# A minibinder against an Odoribacter PAS fold domain

The binder covers a stretch of β-strands and an adjoining helix on a PAS fold domain-containing protein from Odoribacter. Its 86 residues form two helices and a strand that pairs with the target's strands. All structures and outcomes here are model predictions, untested by experiment.

Target sequence: MSEKEANGKESYILLQTIYDNLPVGLELYDSEGNLTEINHAGMAMMGVTDKKNMLGINIFQNPNIPDDMKDRLRQGENVRFTVGYDFSLAREKYYPTTHTGVRHLEITVSVVKQNNGGIDKCLPGRMQ

Starting binder: SRAEIKAKLLKKADKLFQVLVEILANMGIDEAIFDLAEEPPPDDDSEEADKEEKKFIKELEKYTKLLKKVLKKVKKEKKKKKKKKQ

Modelled complex:
């Protein structure tokens, strides 16, 4: 009869459970472009076994994202593009991946705008 | 019909994203970038590949329903906090 205290955090816990079990790869970045979250499908797709190896990497430092796409992201544009994602290059310059070679990925980045104004939004989104 | 399946996939994924973005906004989680990294498409036009993609679409629909329940909970919690402030 002890714990009836998990009231206001129930929705957050449920969201985290759903987020981690989604069959689509998801990554969240803050307004400065730093990775704050990645789900299990995203980790599998990017060849990551430990989330800590990816937290804090910056999307604008990703060597596999073309400079013109980075420029559009900085301007707050939603982008969708296909890239030959070179995992050897990623391992050398970005994060420790277990993948090798080049895979052709479709990357969608969607920018999210908060309705309270004064807050930039970025929403990456990519569908397979 | 591969084009039709892919179009439905994109539509269902976009809806899921819309709900997720709305949840984050209602929780006050700002300045988030979502990246849906797409796996390489299968080089396979078989009936098995079509079945697998249709199963994936059904999973997207299932999770979208769950996320909508989370959204309702978040909005309800937000209303409770607003009442306590008043």
């Amino acid at each position: 009869m002890s714990e009836k205290e998990a009231n206001g955090k129930e929705s957050y816990i449920l969201l985290q459970t759903i987020y981690d079990n989604l069959p689509v790869g998801l990554e969240l970045y803050d307004s400065e472009g730093n990775l704050t979250e990645i789900n299990h499908a995203g980790m599998a797709m990017m060849g990551v076994t430990d989330k800590k190896n990816m937290l804090g990497i910056n999307i604008f430092q990703n060597p596999n994202i073309p400079d013109d796409m980075k420029d559009r992201l900085r301007q707050g544009e939603n982008v969708r593009f296909t890239v030959g994602y070179d995992f050897s290059l990623a391992r050398e310059k970005y994060y420790p991946t277990t993948h090798t070679g080049v895979r052709h990925l479709e990357i969608t980045v969607s920018v999210v705008k908060q309705n309270n104004g004064g807050i930039d939004k970025c929403l990456p989104g990519r569908m397979q | 019909s591969r084009a039709e399946i892919k179009a439905k996939l994109l539509k269902k994924a976009d809806k899921l994203f819309q709900v997720l973005v709305e949840i984050l906004a209602n929780m006050g989680i700002d300045e988030a970038i979502f990246d849906l990294a797409e796996e390489p498409p299968p080089d396979d036009d078989s009936e098995e590949a079509d079945k697998e993609e249709k199963k994936f679409i059904k999973e997207l629909e299932k999770y979208t329903k769950l996320l909508k329940k989370v959204l309702k909970k978040v909005k309800k919690e937000k209303k409770k906090k607003k009442k306590k402030k008043q």

Each candidate carries substitutions in the binder and is compared with the incumbent, the best design up to that point.

## L16K, D30E and E77N

Binder Leu16, in the first helix, rests against target Leu22. Asp30, in a loop, hydrogen-bonds to target Gln114, and Glu77, in the second helix, to target Ser11. Modelled with the target, the L16K/D30E/E77N variant seems a far weaker binder. It has no reliable placement, so its contacts cannot be read. A charged lysine at a greasy contact is a plausible cause, though the three changes are not separated.

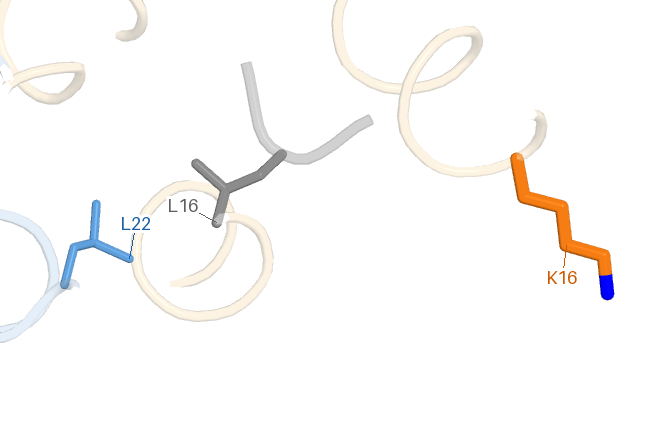
L16K beside target Leu22, with the variant laid onto the earlier design's pose (old side chain gray, new orange, target blue). The close-ups each come from a single predicted structure, whose polar contacts are dashed; only those that persist from model to model count as bonds in the text.

## V70M

Binder Val70, in the second helix, leans on target Leu14. With V70M in the binder, predicted affinity falls. Methionine reaches target Ser11 and Leu15 as well as Leu14, so the added contacts do not explain the loss. A compact side chain may simply fit better between these helices.

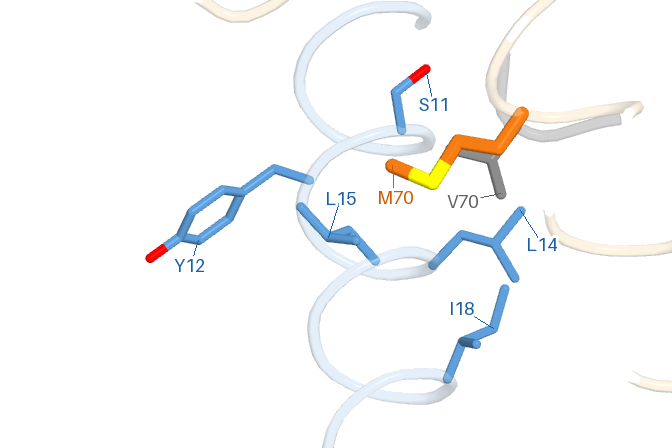
V70M with target Ser11, Tyr12, Leu14, Leu15 and Ile18.

## F34L, D35A and P40A

On the binder's strand, Phe34 touches target Leu28 and Val112, while Asp35 pairs with the backbone of target Glu27, close to its negative charge. Pro40, just past the strand, meets target Leu105. If F34L, D35A and P40A were made, binding would be expected to improve, and this candidate becomes the incumbent.

Leu34 keeps Leu28 and adds a backbone hydrogen bond to target Ser110. Ala35 keeps its pairing without the like charge and touches target Val109. Ala40, having the amide hydrogen that proline lacks, bonds to the backbone of target His104. Less repulsion and fuller strand pairing are likely reasons, but no single change can be credited.

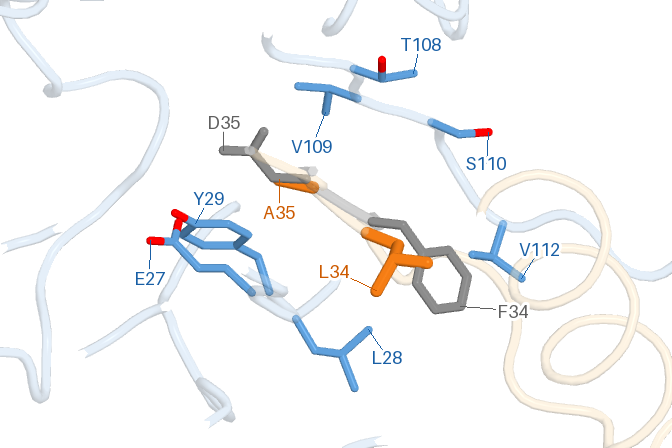
F34L and D35A with target Glu27, Leu28, Tyr29, Val109, Ser110 and Val112.

## F17H, I33R and A37I

Binder Phe17, in the first helix, lies across target Thr108, Val109 and Ser110. On the strand, Ile33 touches target Tyr29 and Phe60, and Ala37 pairs with the backbone of target Gly25. Predicted affinity after F17H, I33R and A37I stands above that of the incumbent, so all three are carried forward.

His17 keeps the same partners. Arg33 hydrogen-bonds to the backbone of target Leu73 and lies along Val109 and Val111. Ile37 fills a largely hydrophobic patch that includes target Met45, Met46, Leu105 and Ile107. The extra burial at 33 and 37 may underlie the shared gain.

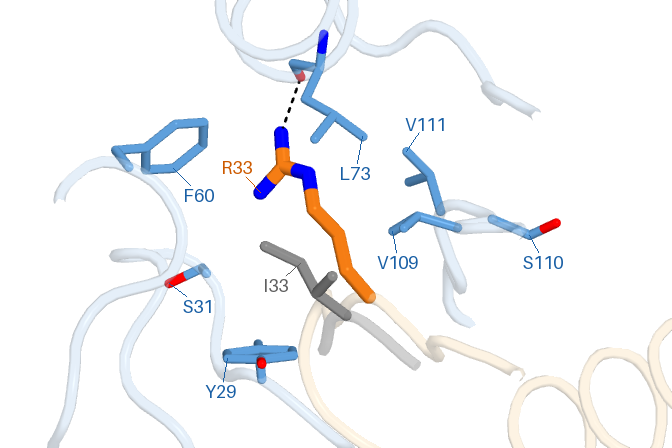
I33R with target Tyr29, Phe60, Leu73, Val109 and Val111.

## L60W

Binder Leu60, in the second helix, only grazes target Pro23 and Val24. Computed affinity following L60W turns out lower. Tryptophan settles on Val24, but binder Phe56 and Glu59 lose their contacts with this target loop. In this setting, the large ring probably displaces its neighbours.

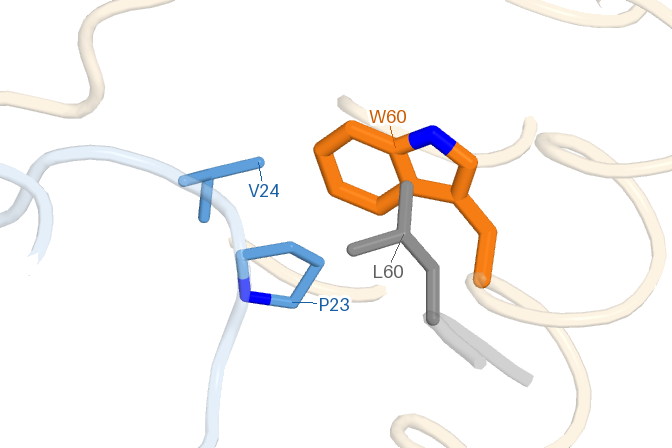
L60W with target Pro23 and Val24.

## L10Y

Binder Leu10, in the first helix, brushes target Arg80 and Glu106. The modelled L10Y variant seems no different as a binder. Tyrosine rests on Glu106, but this peripheral contact apparently adds little.

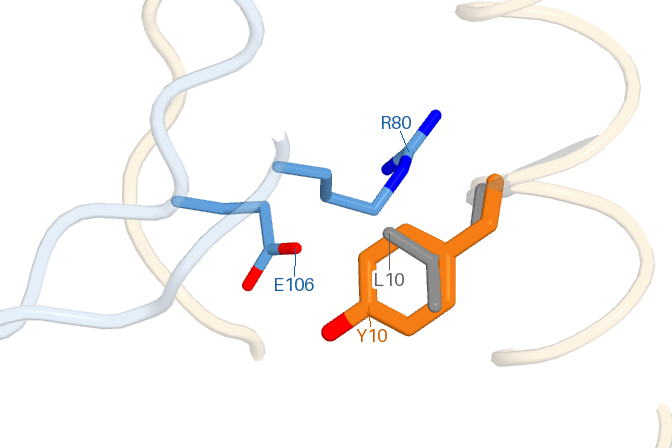
L10Y with target Arg80 and Glu106.

## L10G, D30E and A40P

Binder Leu10 and Asp30 make only glancing contacts here, and Ala40 bonds to the backbone of target His104. When L10G, D30E and A40P go in, predicted affinity holds. Gly10 leaves the target, Glu30 skims target Val112 and Pro40 gives up the backbone bond, while binder Lys73 regains a salt bridge with target Glu10. The bond at the strand's end therefore looks dispensable, unless its loss is offset.

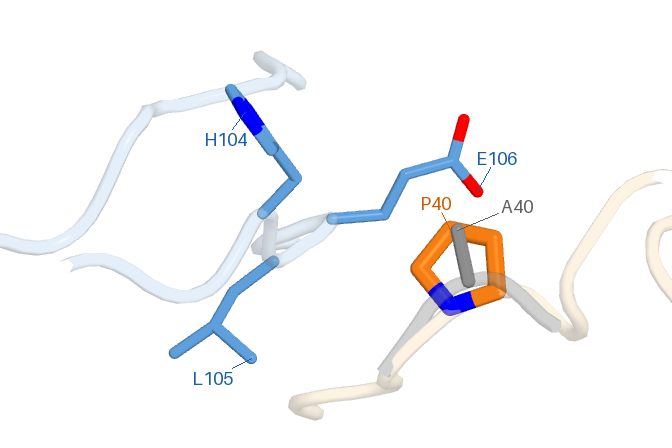
A40P with target His104, Leu105 and Glu106.

## E38Y

Binder Glu38, on the strand, pairs with the backbone of target Glu106 and lies against that residue. With E38Y, binding would be expected to improve, and the candidate becomes the incumbent. Tyrosine keeps both interactions, and binder Glu31 gains a backbone bond to target Val112. The local contacts do not explain the gain, but an uncharged side chain plausibly suits an acidic neighbour better.

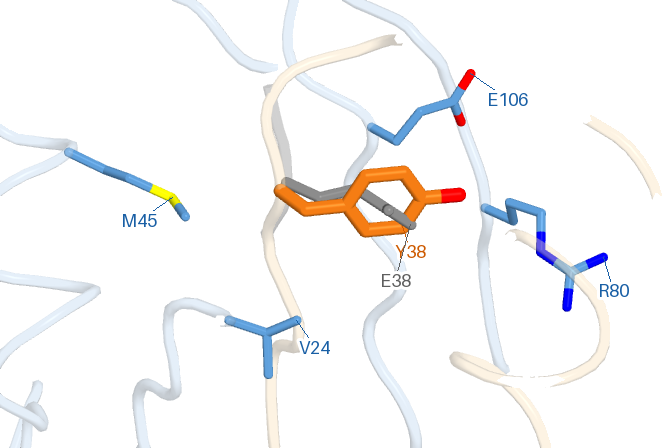
E38Y with target Val24, Met45, Arg80 and Glu106.

## L10Y, D30K and A32S

Binder Leu10 grazes target Arg80, Asp30 now bonds to the backbone of target Gln114, and Ala32 pairs with target Val112. Predicted affinity after L10Y, D30K and A32S stands level with the incumbent's. Tyr10 hydrogen-bonds to target Glu106, Lys30 loses the Gln114 bond, and Ser32 keeps its pairing while touching target Leu28. These exchanges may be minor or may cancel.

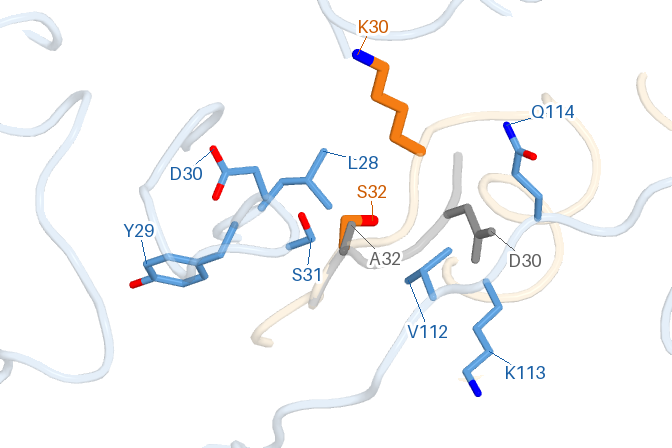
A32S and D30K with target Leu28, Val112 and Gln114.

## R33Y, Y38I and L60W

Binder Arg33 reaches target Leu73, Tyr38 lies on target Glu106, and Leu60 skims target Pro23 and Val24. Computed affinity following R33Y, Y38I and L60W comes out about the same. Tyr33 trades the Leu73 hydrogen bond for contact with target Tyr29 and Phe60, and Ile38 adds Val24. Trp60 now touches both Pro23 and Val24 without dislodging Phe56, so its earlier cost may depend on context or be offset here.

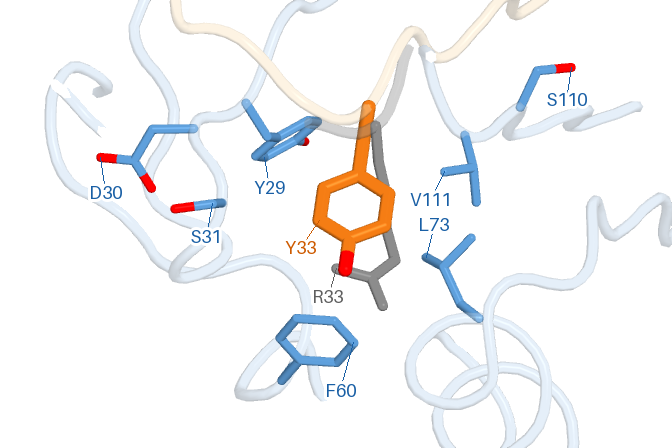
R33Y with target Tyr29, Ser31, Phe60, Leu73 and Val111.

## D14N

Binder Asp14, in the first helix, forms a salt bridge with target Arg80. In the modelled complex, the D14N variant seems to bind about as well. Asparagine loses the bridge and only brushes Arg80 and Thr108. The charge pair probably contributes little, as is common where water competes.

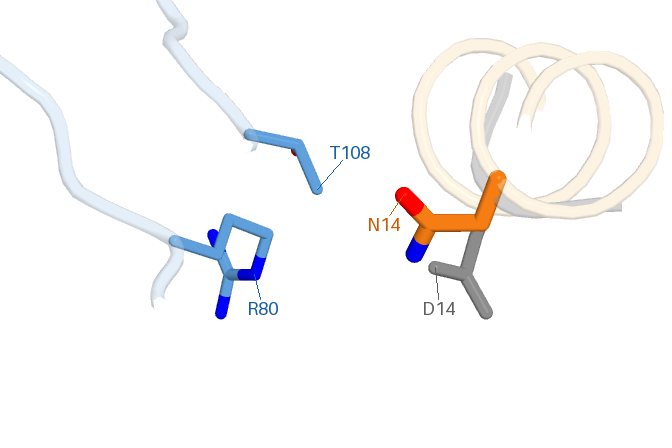
D14N with target Arg80 and Thr108.

## E31D

Binder Glu31 opens the strand with backbone bonds to target Ser31 and Val112. With E31D, predicted affinity holds. Aspartate keeps both bonds and touches Ser31, which suggests that the backbone does the work here.

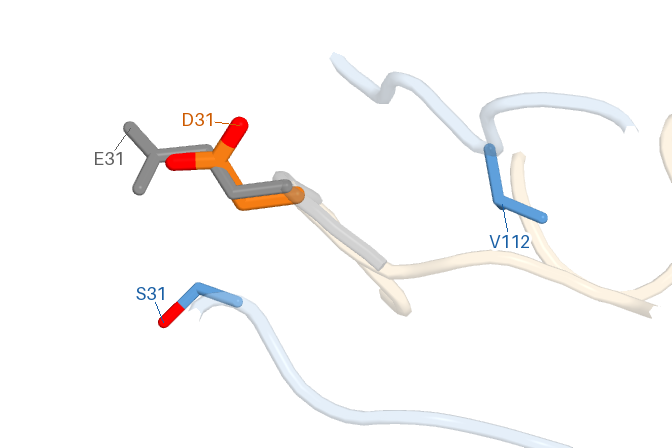
E31D with target Ser31 and Val112.

## Q18M

Binder Gln18, in the first helix, is just within reach of target Ser110. If Q18M were made, binding would be expected to stay as it is. Methionine finds no lasting partner, so its hydrophobicity probably goes unused.

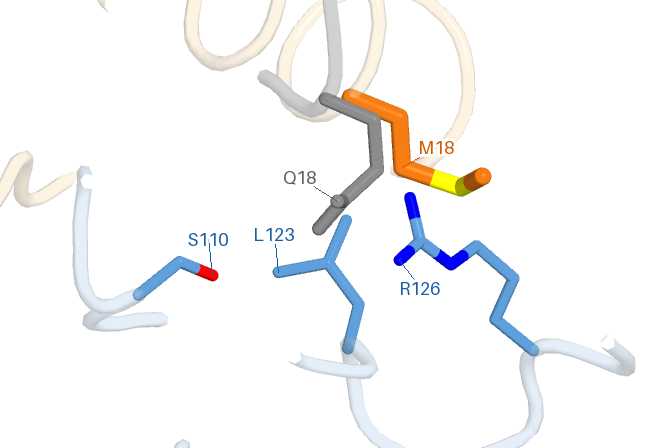
Q18M with target Ser110, Leu123 and Arg126.

## A35L, I37V and E77N

Binder Ala35 pairs with target Glu27, Ile37 fills the patch around target Met45, and Glu77 skims the target's first helix. Predicted affinity after A35L, I37V and E77N is on a par with the incumbent's. Leu35 adds contacts with target Glu27, Tyr29, Ile107 and Val109, Val37 keeps most of the patch, and Asn77 loses touch. Both strand positions seem to accept hydrophobic residues of differing size.

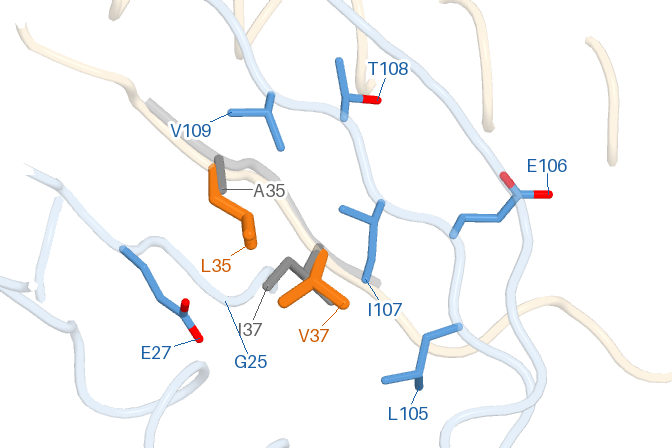
I37V and A35L with target Gly25, Glu27, Leu105, Ile107 and Val109.

## R33E, A35E and L60P

Binder Arg33 lies along target Leu73, Val109 and Val111, Ala35 faces target Glu27, and Leu60 sits near target Pro23. Computed affinity following R33E, A35E and L60P turns out far lower.

Glu33 keeps its backbone pairing and Val111 but loses Leu73 and Val109. Glu35 hydrogen-bonds to target Tyr29 yet puts a negative charge back beside Glu27. Pro60 leaves the target, and binder Phe56 loses Pro23. Lost burial, repulsion and a proline-disrupted helix could each contribute.

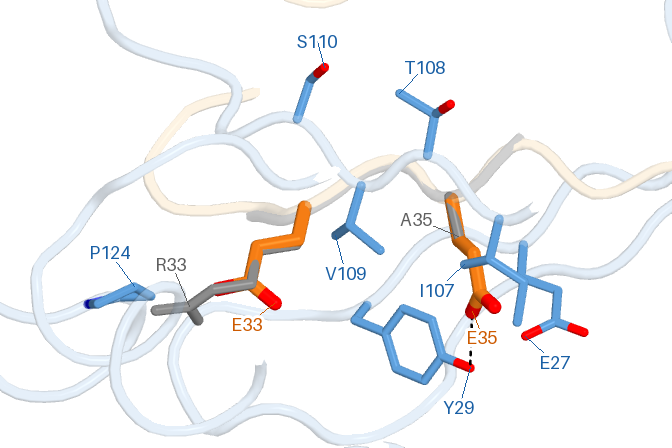
R33E and A35E with target Glu27, Tyr29, Ile107 and Val109.

## N26Y, A32L and R33Y

Binder Asn26, in the first helix, has no regular partner, Ala32 pairs with target Val112, and Arg33 bonds to target Leu73. The modelled N26Y/A32L/R33Y variant appears neither stronger nor weaker. Tyr26 reaches target Asn115, Leu32 touches target Ser31 and Val111, and Tyr33 again meets target Tyr29 and Phe60. Binder Val21 and Leu24 slip off Val112, perhaps cancelling those additions.

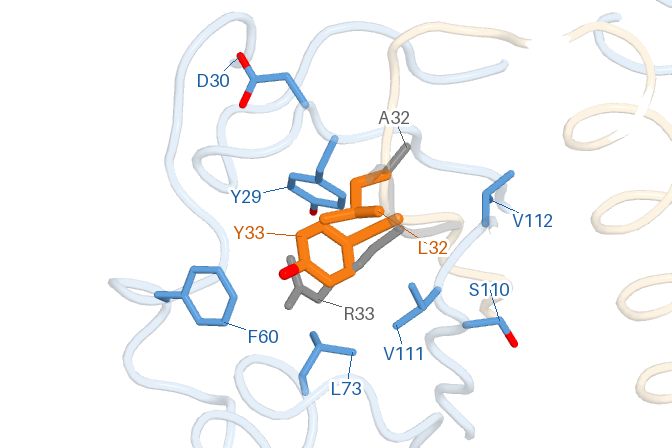
R33Y and A32L with target Tyr29, Phe60, Leu73, Val111 and Val112.

## I29V, D30E and R33F

In the binder's loop, Ile29 rests on target Val112 and Asp30 bonds to target Gln114, while Arg33 reaches target Leu73. When I29V, D30E and R33F go in, predicted affinity stays level. Both loop contacts loosen, and Phe33 nestles among target Tyr29, Phe60, Leu73, Val109 and Leu123. Position 33 seems to need bulk and nonpolar surface more than a positive charge.

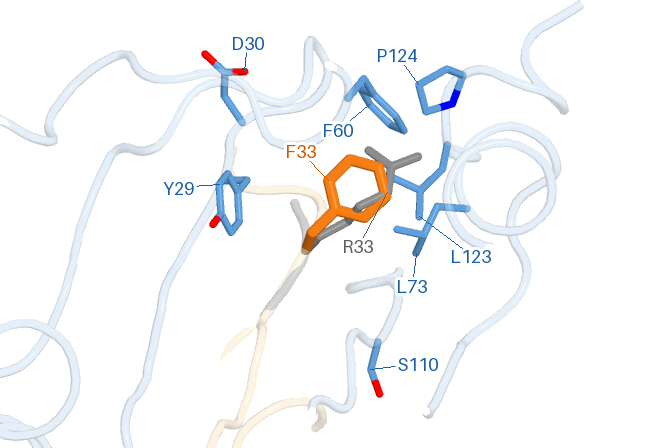
R33F with target Tyr29, Phe60, Leu73 and Leu123.

## D30E, L66A and K78R

Binder Asp30 bonds to target Gln114. In the second helix, Leu66 grazes target Ile18 and Lys78 has no steady partner. With D30E, L66A and K78R, binding would be expected to remain much the same. Glu30 loses the bond, Ala66 touches Ile18 and Arg78 reaches target Asn115. Since D30E and E77N both appear in level candidates, L16K is the likeliest cause of the first candidate's predicted loss.

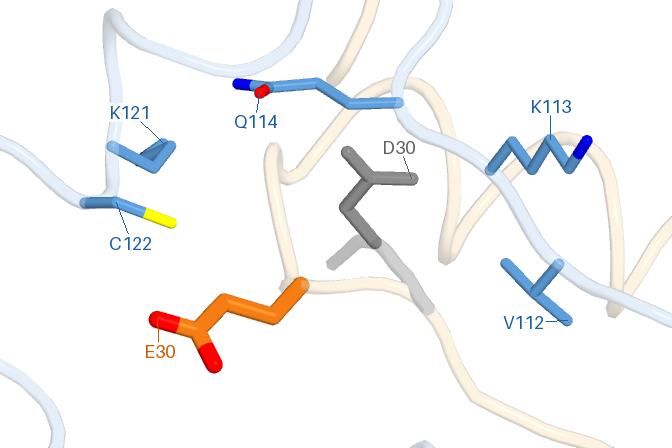
D30E with target Val112, Lys113, Gln114 and Lys121.

## E77S

Binder Glu77 lightly touches target Lys4, Asn7 and Gly8. Predicted affinity after E77S matches the incumbent's. Serine makes no lasting contact, suggesting that this position is peripheral.

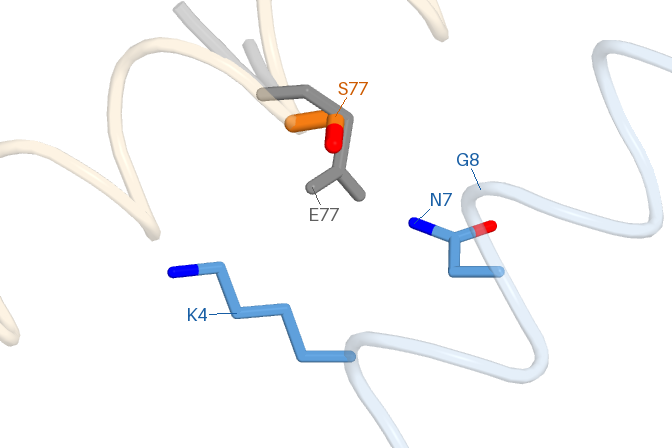
E77S with target Lys4, Asn7 and Gly8.

## The resulting design

The best design is the E38Y candidate, which carries F17H, I33R, F34L, D35A, A37I, E38Y and P40A. It is predicted to bind far better than the starting design, with a confidently modelled interface.

Final binder: SRAEIKAKLLKKADKLHQVLVEILANMGIDEARLALIYEAPPDDDSEEADKEEKKFIKELEKYTKLLKKVLKKVKKEKKKKKKKKQ

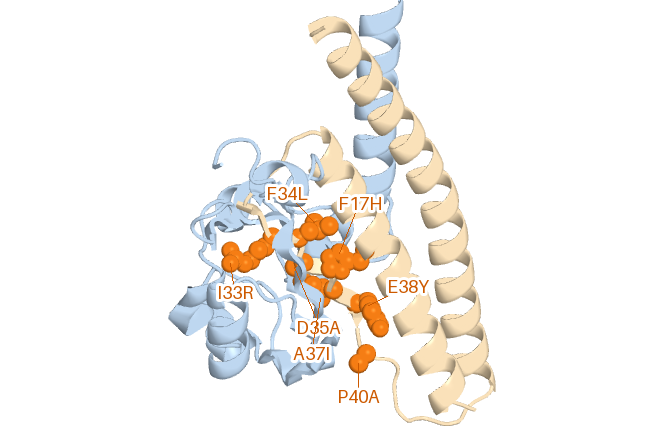
The whole final complex, with the target pale blue, the binder pale orange and side chains that differ from the start as orange spheres.

## What this target wants

The predictions favor a binder strand, running from about position 31 to 40, that pairs with target backbone on both sides: Gly25 to Ser31, and His104 to Val112. Along it they favor a long or aromatic side chain at 33 (Arg, Tyr or Phe), an uncharged one at 35 (Ala or Leu), a branched hydrophobe at 37 (Ile or Val), and Tyr or possibly Ile at 38. Most of these preferences come from combined substitutions, with only Tyr38 isolated.

The helices supply mostly hydrophobic support. Binder Leu16, Ile23, Met27, Tyr63, Leu67 and Val70 cover target Leu14, Leu15, Ile18 and Leu22, while Phe56 holds target Pro23 and Val24. Several of these positions are never varied, so their role is inferred from contacts. Binder positions 10, 14, 18, 30 and 77 tolerate change without predicted benefit.

The predictions argue against acids facing target Glu27 or Glu106, methionine at 70 and tryptophan alone at 60. With less certainty, they also disfavor lysine at 16, glutamate at 33 and proline within the second helix.